The starting design was an antibody Fv against YaaL from Exiguobacterium, set against the target's helices and the short tail that ends the sequence shown.

Target: MKWFRKSLRDDYDQRLLTELLEAKAKFESKRRMLEVSIEDTGELAAQVKQAEALYFFYLKEAKKRNVSLSSLRS

Starting design: VH: EVQLVQSGAEVKKPGSSVKVSCKASGGNFLLYTISWVRQAPGQGLEWMGGILSLLETINYAQKFQGRVTITADESTSTAYMELSSLRSEDTAVYYCARNPITKDDPVVSWGQGTLVTVSS VL: NFMLTQPHSVSESPGKTVTISCTRSSGSIRDSYVYWYQQRPGSAPTTVIYRGDKRPSGVPDRFSGSIDSSSNSASLTISGLKTEDEADYYCQSYDSSTGAAVFGGGTKLTVL

Co-folded model of the target and the binder:
Amino acid sequence: MKWFRKSLRDDYDQRLLTELLEAKAKFESKRRMLEVSIEDTGELAAQVKQAEALYFFYLKEAKKRNVSLSSLRS
Amino acid sequence: EVQLVQSGAEVKKPGSSVKVSCKASGGNFLLYTISWVRQAPGQGLEWMGGILSLLETINYAQKFQGRVTITADESTSTAYMELSSLRSEDTAVYYCARNPITKDDPVVSWGQGTLVTVSS
Amino acid sequence: NFMLTQPHSVSESPGKTVTISCTRSSGSIRDSYVYWYQQRPGSAPTTVIYRGDKRPSGVPDRFSGSIDSSSNSASLTISGLKTEDEADYYCQSYDSSTGAAVFGGGTKLTVL
Repeated sequence: MKWFRKSLRDDYDQRLLTELLEAKAKFESKRRMLEVSIEDTGELAAQVKQAEALYFFYLKEAKKRNVSLSSLRS
Repeated sequence: EVQLVQSGAEVKKPGSSVKVSCKASGGNFLLYTISWVRQAPGQGLEWMGGILSLLETINYAQKFQGRVTITADESTSTAYMELSSLRSEDTAVYYCARNPITKDDPVVSWGQGTLVTVSS
Repeated sequence: NFMLTQPHSVSESPGKTVTISCTRSSGSIRDSYVYWYQQRPGSAPTTVIYRGDKRPSGVPDRFSGSIDSSSNSASLTISGLKTEDEADYYCQSYDSSTGAAVFGGGTKLTVL
């Protein structure tokens, strides 16, 4: 019982960490593209804001769930 | 596969500060907690604190709260530990250790250690 | 917060089996993973058991880790003792509420 419930939480938290990592990379990549753009386009700026919002959503969710602490549980 | 290389030994005077670096190679730096652990001569291992850059979280042992500062530079995969207001009791070997936060990467790895000697 | 208590020293003859205990003072030993480190004199620690009972590549299968909920303890068992196993051994776990690491006091293993 206890092992089974712990295993399910660990799987969710591992997926959340994966999504957070991917969102961080995407945000940083798009932000760098905007920084080197010769012409400031509204589309690229909007994409940066969307990627930023997703990244911070996952970051807040991971912090709220204490994901680093749940990865330490046996 | 993962290697932790620490900065060289230091000799310090009481009241000064020391900053030790720990460069991690291999793996994804964001998927590890970097911990700092010290060992005074003839003594056991004592945890000082750790950092997880992915979540922007830093934990300090209560004993060191206010004297220790742990930081990291993701772009160079390097963690730092700075200990201030040094005293002779801080003479120790300082280790960094890498603890993965995912279940896919099993290995806790240790740096080679950095001797910090505090003497007048 | 809690403490991890280890015997100060253990000794046993080559070829025999030794068990080093690591008892958690409060809360459950199962609340967080237990790690075991070997430290030979003058060297950095190395991991011999991670996440309770798993061995890193290169660690002999004569090293094993276990958890006993009834005694609220973890154990490192070394069978077929060799003189090269003579070292200090530390258990380590985490306070799951804060993420702080907690080390046992260490055990000196002597192989007679």

Nothing was measured in a binding experiment; all structures and outcomes here were computed predictions. Numbering is sequential along each chain. Binder residues carry HC (heavy chain) or LC (light chain), and unprefixed residues belong to the target.

HC L30, HC L31 and HC L54 gathered around target L21, while HC L55 rested on S68. HC I101 lay against L17, and both it and HC K103 made backbone hydrogen bonds to Q14. Salt bridges joined HC E56 to K63 and framework residue HC E74 to K24. LC Y33 lay along L72, R73 and S74, with LC Y94 also against L72.

## Candidate 1

Put simply, LC R30->L/S96->V was predicted to leave the binder sticking to the target about as before. LC position 30, in CDR-L1, only grazed S74 with either side chain. In CDR-L3, LC V96 rested on S70, whereas the serine had brushed R73. The added hydrophobic surface brought no evident benefit, and neither substitution was kept.

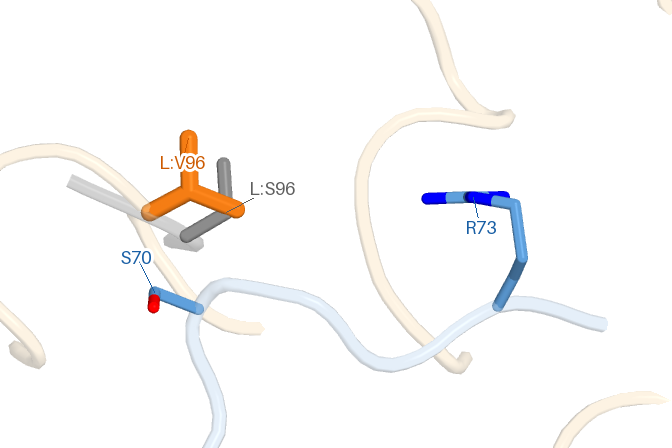
LC S96->V near target S70 and R73, with the old side chain in gray, the new one in orange and target residues in blue. Here and below, any dashes link polar atoms that lie close in one sampled model; the text follows the consensus of the predictions, so the two can differ.

## Candidate 2

For HC T33->N/K103->R, the predicted binding outlook was positive. In CDR-H3, HC R103 kept the backbone bond to Q14 and formed salt bridges with D10 and D11, where lysine had lain against D10 and Q14. Arginine's broad charged group suits neighboring carboxylates. HC position 33, in CDR-H1, had no lasting contact before or after, but the credit could not be divided. Both substitutions were carried forward.

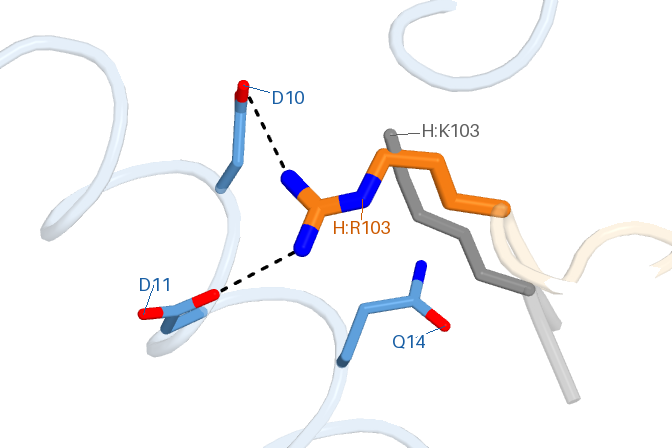
HC K103->R beside target D10, D11 and Q14.

## Candidate 3

With HC L54->V, modelled affinity diminished versus the best design so far. This CDR-H2 leucine had reached both L20 and L21, while valine reached only L20. The shorter side chain probably covered the hydrophobic patch less well, and leucine stayed.

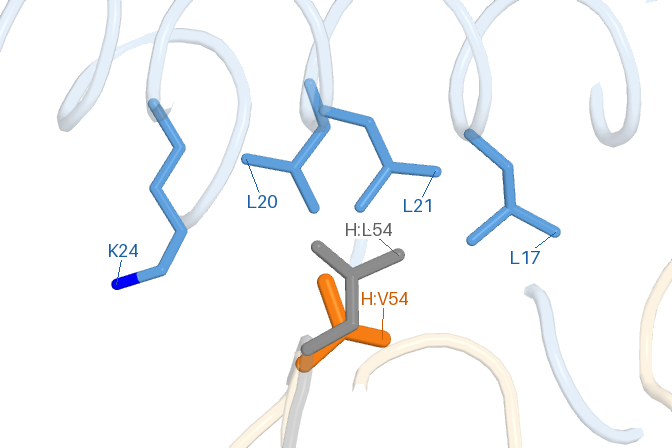
HC L54->V with target L17, L20, L21 and K24.

## Candidate 4

The predicted effect of HC R103->S on affinity was detrimental. Serine preserved the backbone bond to Q14 but lost both salt bridges, and LC Y33 lost a contact with S71 gained in candidate 2. So small a side chain may have left this stretch of helix poorly engaged. Arginine was retained.

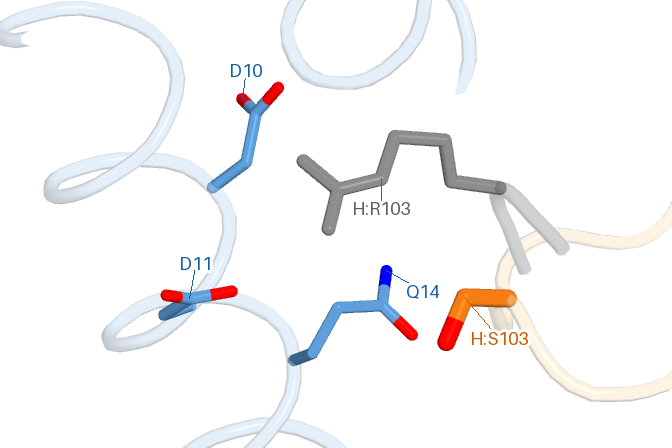
HC R103->S facing target D10, D11 and Q14.

## Candidate 5

In short, HC T57->E was predicted to make the binder hold the target more tightly. The CDR-H2 threonine had no consistent partner, whereas the longer glutamate, a good hydrogen bond acceptor, bonded to S68. Elsewhere, LC S96 settled against R73 and made a backbone hydrogen bond to it. Either change could have contributed, and HC E57 was carried forward.

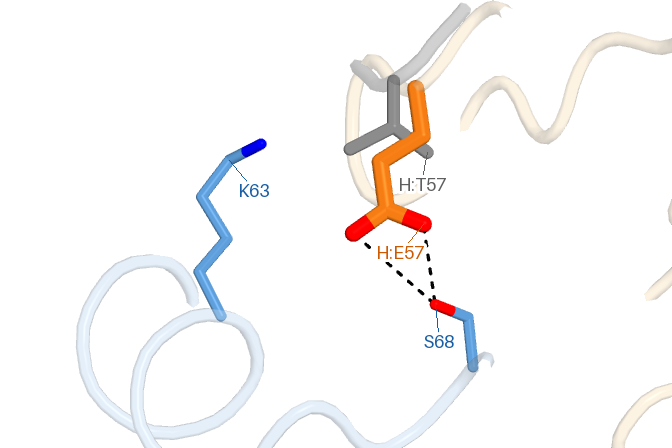
HC T57->E near target K63 and S68.

## Candidate 6

The computed binding outlook for HC L54->I/LC T98->W was negative. HC I54 touched L20 and L21, where leucine in the best design so far touched only L20. LC position 98, in CDR-L3, merely skimmed L69 either way. These contacts did not explain the loss, and both substitutions were dropped.

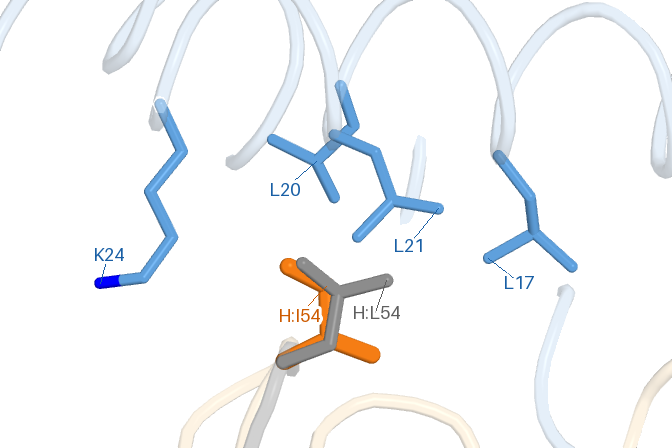
HC L54->I among target L17, L20, L21 and K24.

## Candidate 7

After HC L55->M, predicted affinity fell below that of the best design so far. Methionine kept this CDR-H2 position's backbone bond to K63 but exchanged contact with S68 for A62, K63 and V67, while HC L54 regained L21. Wider contact did not mean a better fit, perhaps because the position suited leucine's particular shape. Leucine stayed.

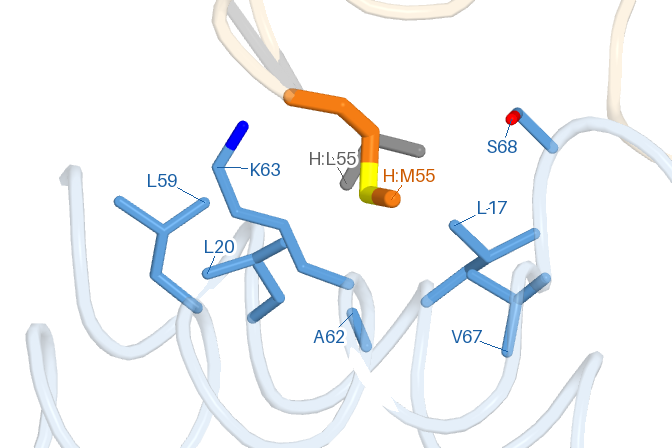
HC L55->M with target residues including A62, K63, V67 and S68.

## Candidate 8

The expected effect of HC L55->I/LC Y33->R on affinity was unfavorable. HC I55 met L59 and V67 instead of K63 and S68. In CDR-L1, LC R33 held L72 and bonded to the S71 backbone, but no longer lay along R73 and S74. LC S96 also let go of R73, although HC E56 gained a salt bridge to K63. Either substitution could have been responsible, and neither was kept.

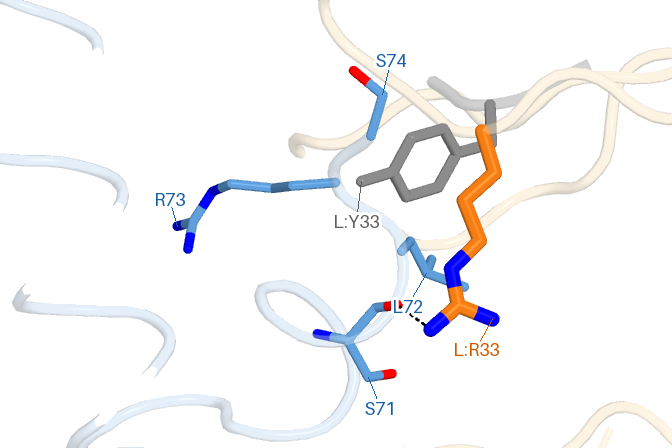
LC Y33->R alongside target S71, L72, R73 and S74.

## Candidate 9

Put simply, HC L31->V made the binder stick more tightly in the prediction. Valine in CDR-H1 touched L21 as leucine had, and HC L54 now reached L21 too. The smaller residue may have let its neighbors settle around that leucine, though the same added contact had appeared in losing candidates. HC V31 was carried forward.

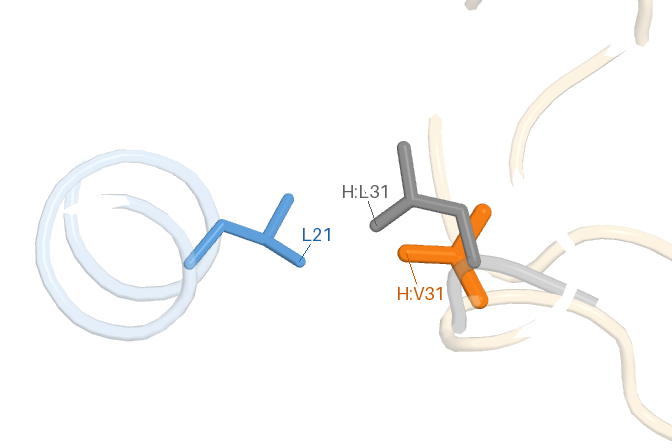
HC L31->V against target L21.

## Candidate 10

For HC E57->T/T102->W, the modelled outlook for binding was negative. In CDR-H3, HC W102 pressed against L17 and T18, where threonine had only brushed Q14 and L17. However, HC position 57 lost its hydrogen bond to S68, HC L52 left S68, and the salt bridge from HC E74 to K24 broke. These losses may have outweighed the new contacts, and the pair was discarded.

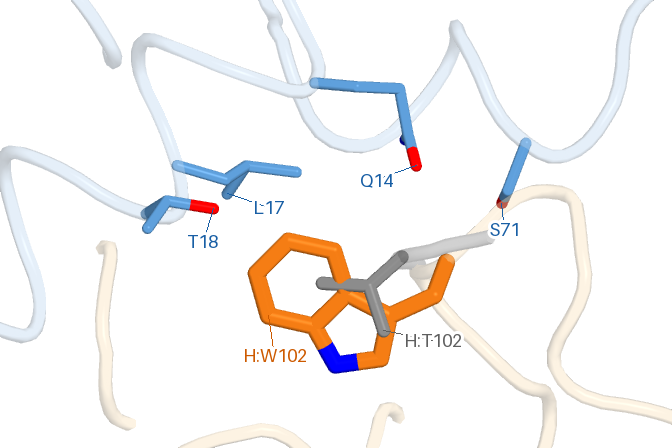
HC T102->W near target Q14, L17, T18 and S71.

## Candidate 11

With LC R30->T/Y33->R, computed affinity declined relative to the best design so far. LC T30 preserved a backbone bond to S74. LC R33 bonded to the backbones of S71 and R73 but gave up the tyrosine's hydrogen bond to K6 and its contact with S74, and LC D31 lost its backbone pairing with S74. The tail may have preferred a flat ring, although the pair did not isolate that effect. Neither substitution was kept.

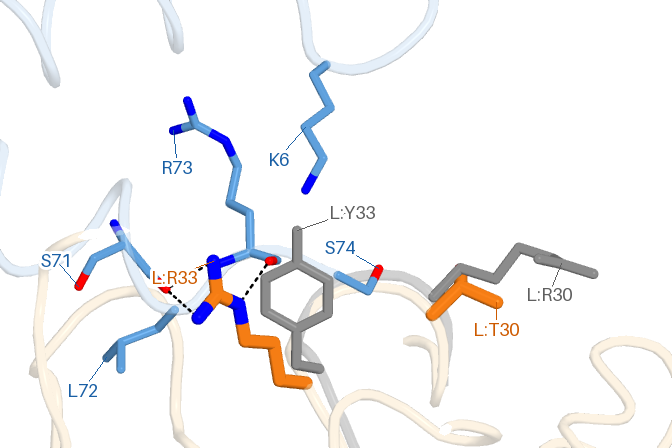
LC R30->T/Y33->R with target K6 and S71 through S74.

## Candidate 12

The predicted effect of HC N99->I on affinity was severely detrimental. The asparagine had scarcely reached L72 and isoleucine made no stable contact, so the interface contacts did not explain so large a loss. HC N99 may have supported the shape of CDR-H3, and it was retained.

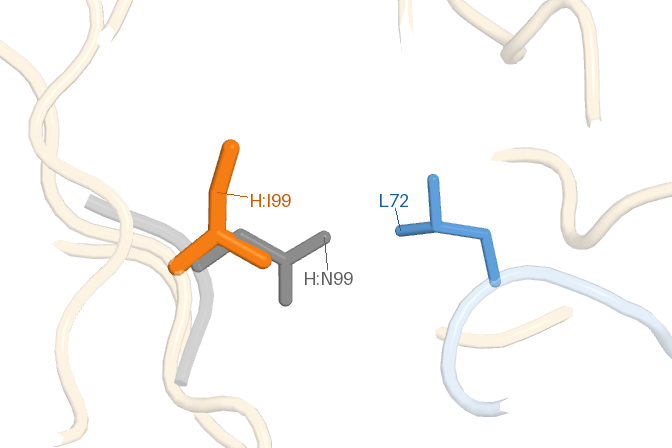
HC N99->I near target L72.

## Candidate 13

In brief, HC R103->K/LC Y33->W was expected to leave the binder holding on about as tightly as before. HC K103 paired with D10 instead of D11 and still held Q14. LC W33 lost the bond to K6 but kept the contacts from L72 to S74 and bonded to the S71 and R73 backbones. Conserving charge and aromatic character seemed sufficient, but the best design so far stood.

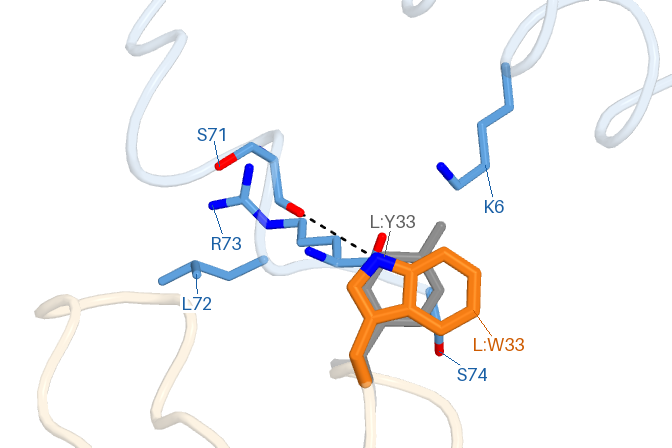
LC Y33->W beside target K6 and S71 through S74.

## Candidate 14

The predicted binding outlook for HC E57->T/R103->K was strongly negative. HC T57 lost the bond to S68, and HC K103 again switched from D11 to D10. LC D31 lost its pairing with S74, while HC E56 gained a salt bridge to K63. Lysine had been tolerated in candidate 13, which pointed to the missing glutamate without proving it responsible. Both reversions were dropped.

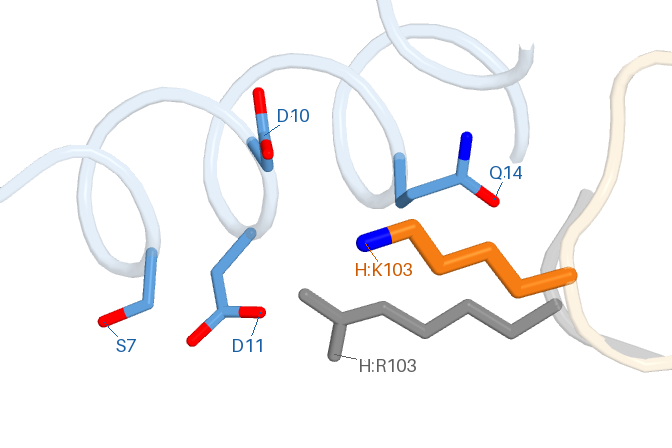
HC R103->K with target S7, D10, D11 and Q14.

## Candidate 15

With LC S97->A, modelled affinity remained about that of the best design so far. Both residues only grazed L69 from CDR-L3, suggesting that the hydroxyl contributed little. The substitution was not adopted.

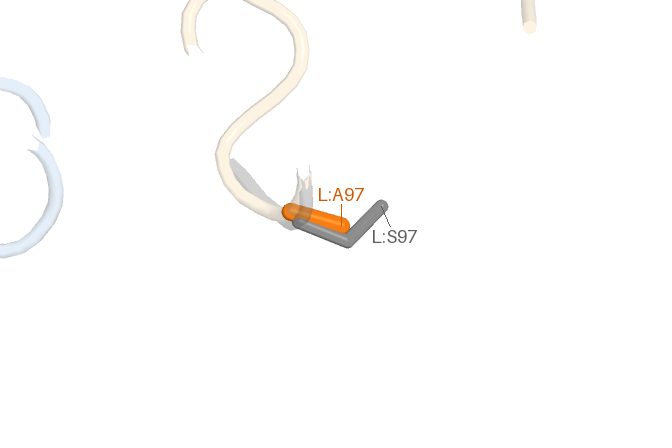
LC S97->A, with no target residue near enough to be drawn.

## Candidate 16

For HC R103->N, no appreciable effect on affinity was expected. Asparagine lost the salt bridge to D11 but still lay against Q14 and made the backbone bond to it. Positive charge therefore appeared dispensable in this design, and the earlier loss with serine may have reflected too little side chain beside Q14. Arginine stayed.

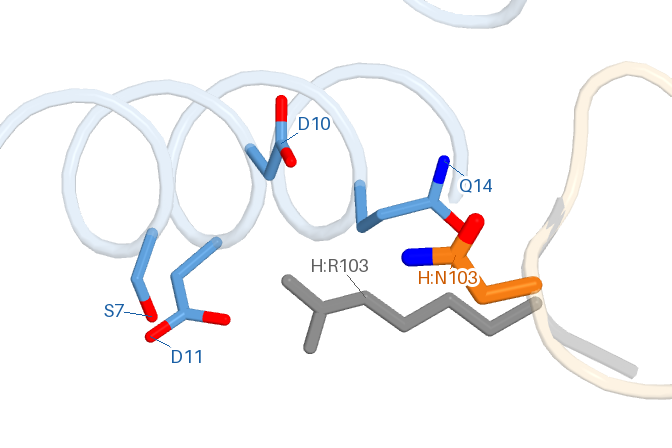
HC R103->N facing target S7, D10, D11 and Q14.

## Candidate 17

Put simply, HC T102->S was predicted to make the binder stick far less tightly. Removing one methyl group cost only a glancing contact with L17, too little to explain the result. The branched threonine may have helped hold CDR-H3 in shape between HC I101 and HC R103, and it was kept.

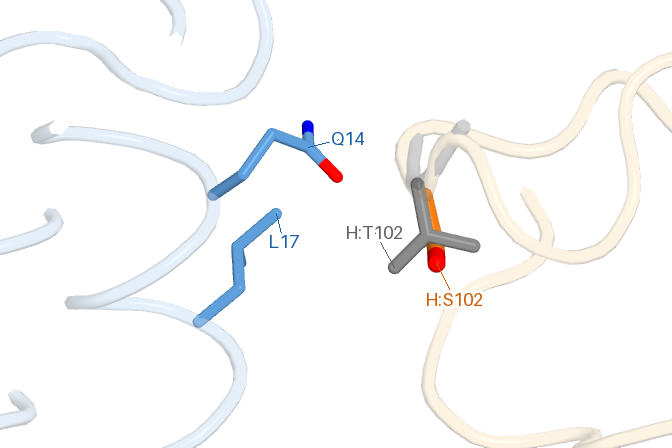
HC T102->S near target Q14 and L17.

## Candidate 18

For LC Y33->Q, the computed binding outlook was negative. Glutamine kept the backbone pairing with L72 and added bonds to the S71 and R73 backbones, but lost the bond to K6 and the close fit against R73. Extra hydrogen bonds apparently could not replace an aromatic surface, so tyrosine stayed.

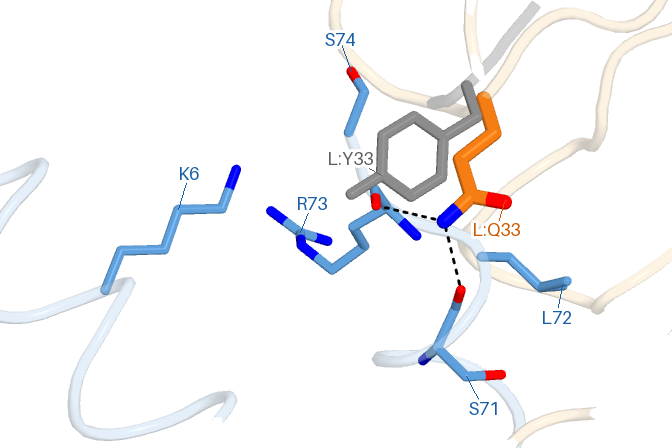
LC Y33->Q alongside target K6 and S71 through S74.

## The final design and what the target favored

The best design overall was candidate 9, which carried HC L31->V/T33->N/T57->E/K103->R. It was predicted to bind far better than the starting design, and its interface was modelled with confidence.

Final design: VH: EVQLVQSGAEVKKPGSSVKVSCKASGGNFLVYNISWVRQAPGQGLEWMGGILSLLEEINYAQKFQGRVTITADESTSTAYMELSSLRSEDTAVYYCARNPITRDDPVVSWGQGTLVTVSS VL: NFMLTQPHSVSESPGKTVTISCTRSSGSIRDSYVYWYQQRPGSAPTTVIYRGDKRPSGVPDRFSGSIDSSSNSASLTISGLKTEDEADYYCQSYDSSTGAAVFGGGTKLTVL

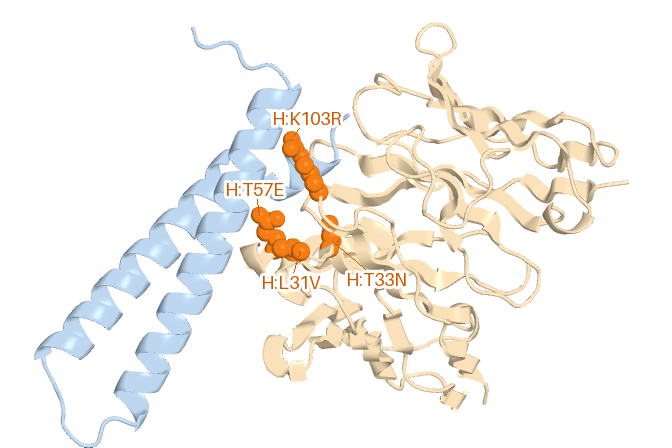
The whole final complex, with the target in pale blue, the binder in pale orange and the side chains changed from the start as orange spheres.

The predictions favored aliphatic side chains around target L20 and L21, supplied by HC L30, HC V31 and HC L54. Around S68 they favored leucine at HC 55 and a hydrogen-bonding glutamate at HC 57, next to HC L52. HC I101 and HC R103 held Q14, with asparagine serving about as well as arginine at HC 103 and lysine tolerated in one pairing. Along L72 to S74, the preference was for an aromatic ring at LC 33, accompanied by LC Y94 and by backbone bonds from LC R30, LC D31 and LC S96.

The predictions argued against shortening HC L54, exchanging HC L55 for methionine, shrinking HC R103 to serine or giving up the ring at LC 33. Both candidates that removed HC E57 also fared worse. Above all, they favored preserving HC N99 and HC T102, which hardly touched the target yet gave the largest predicted losses of any single substitutions.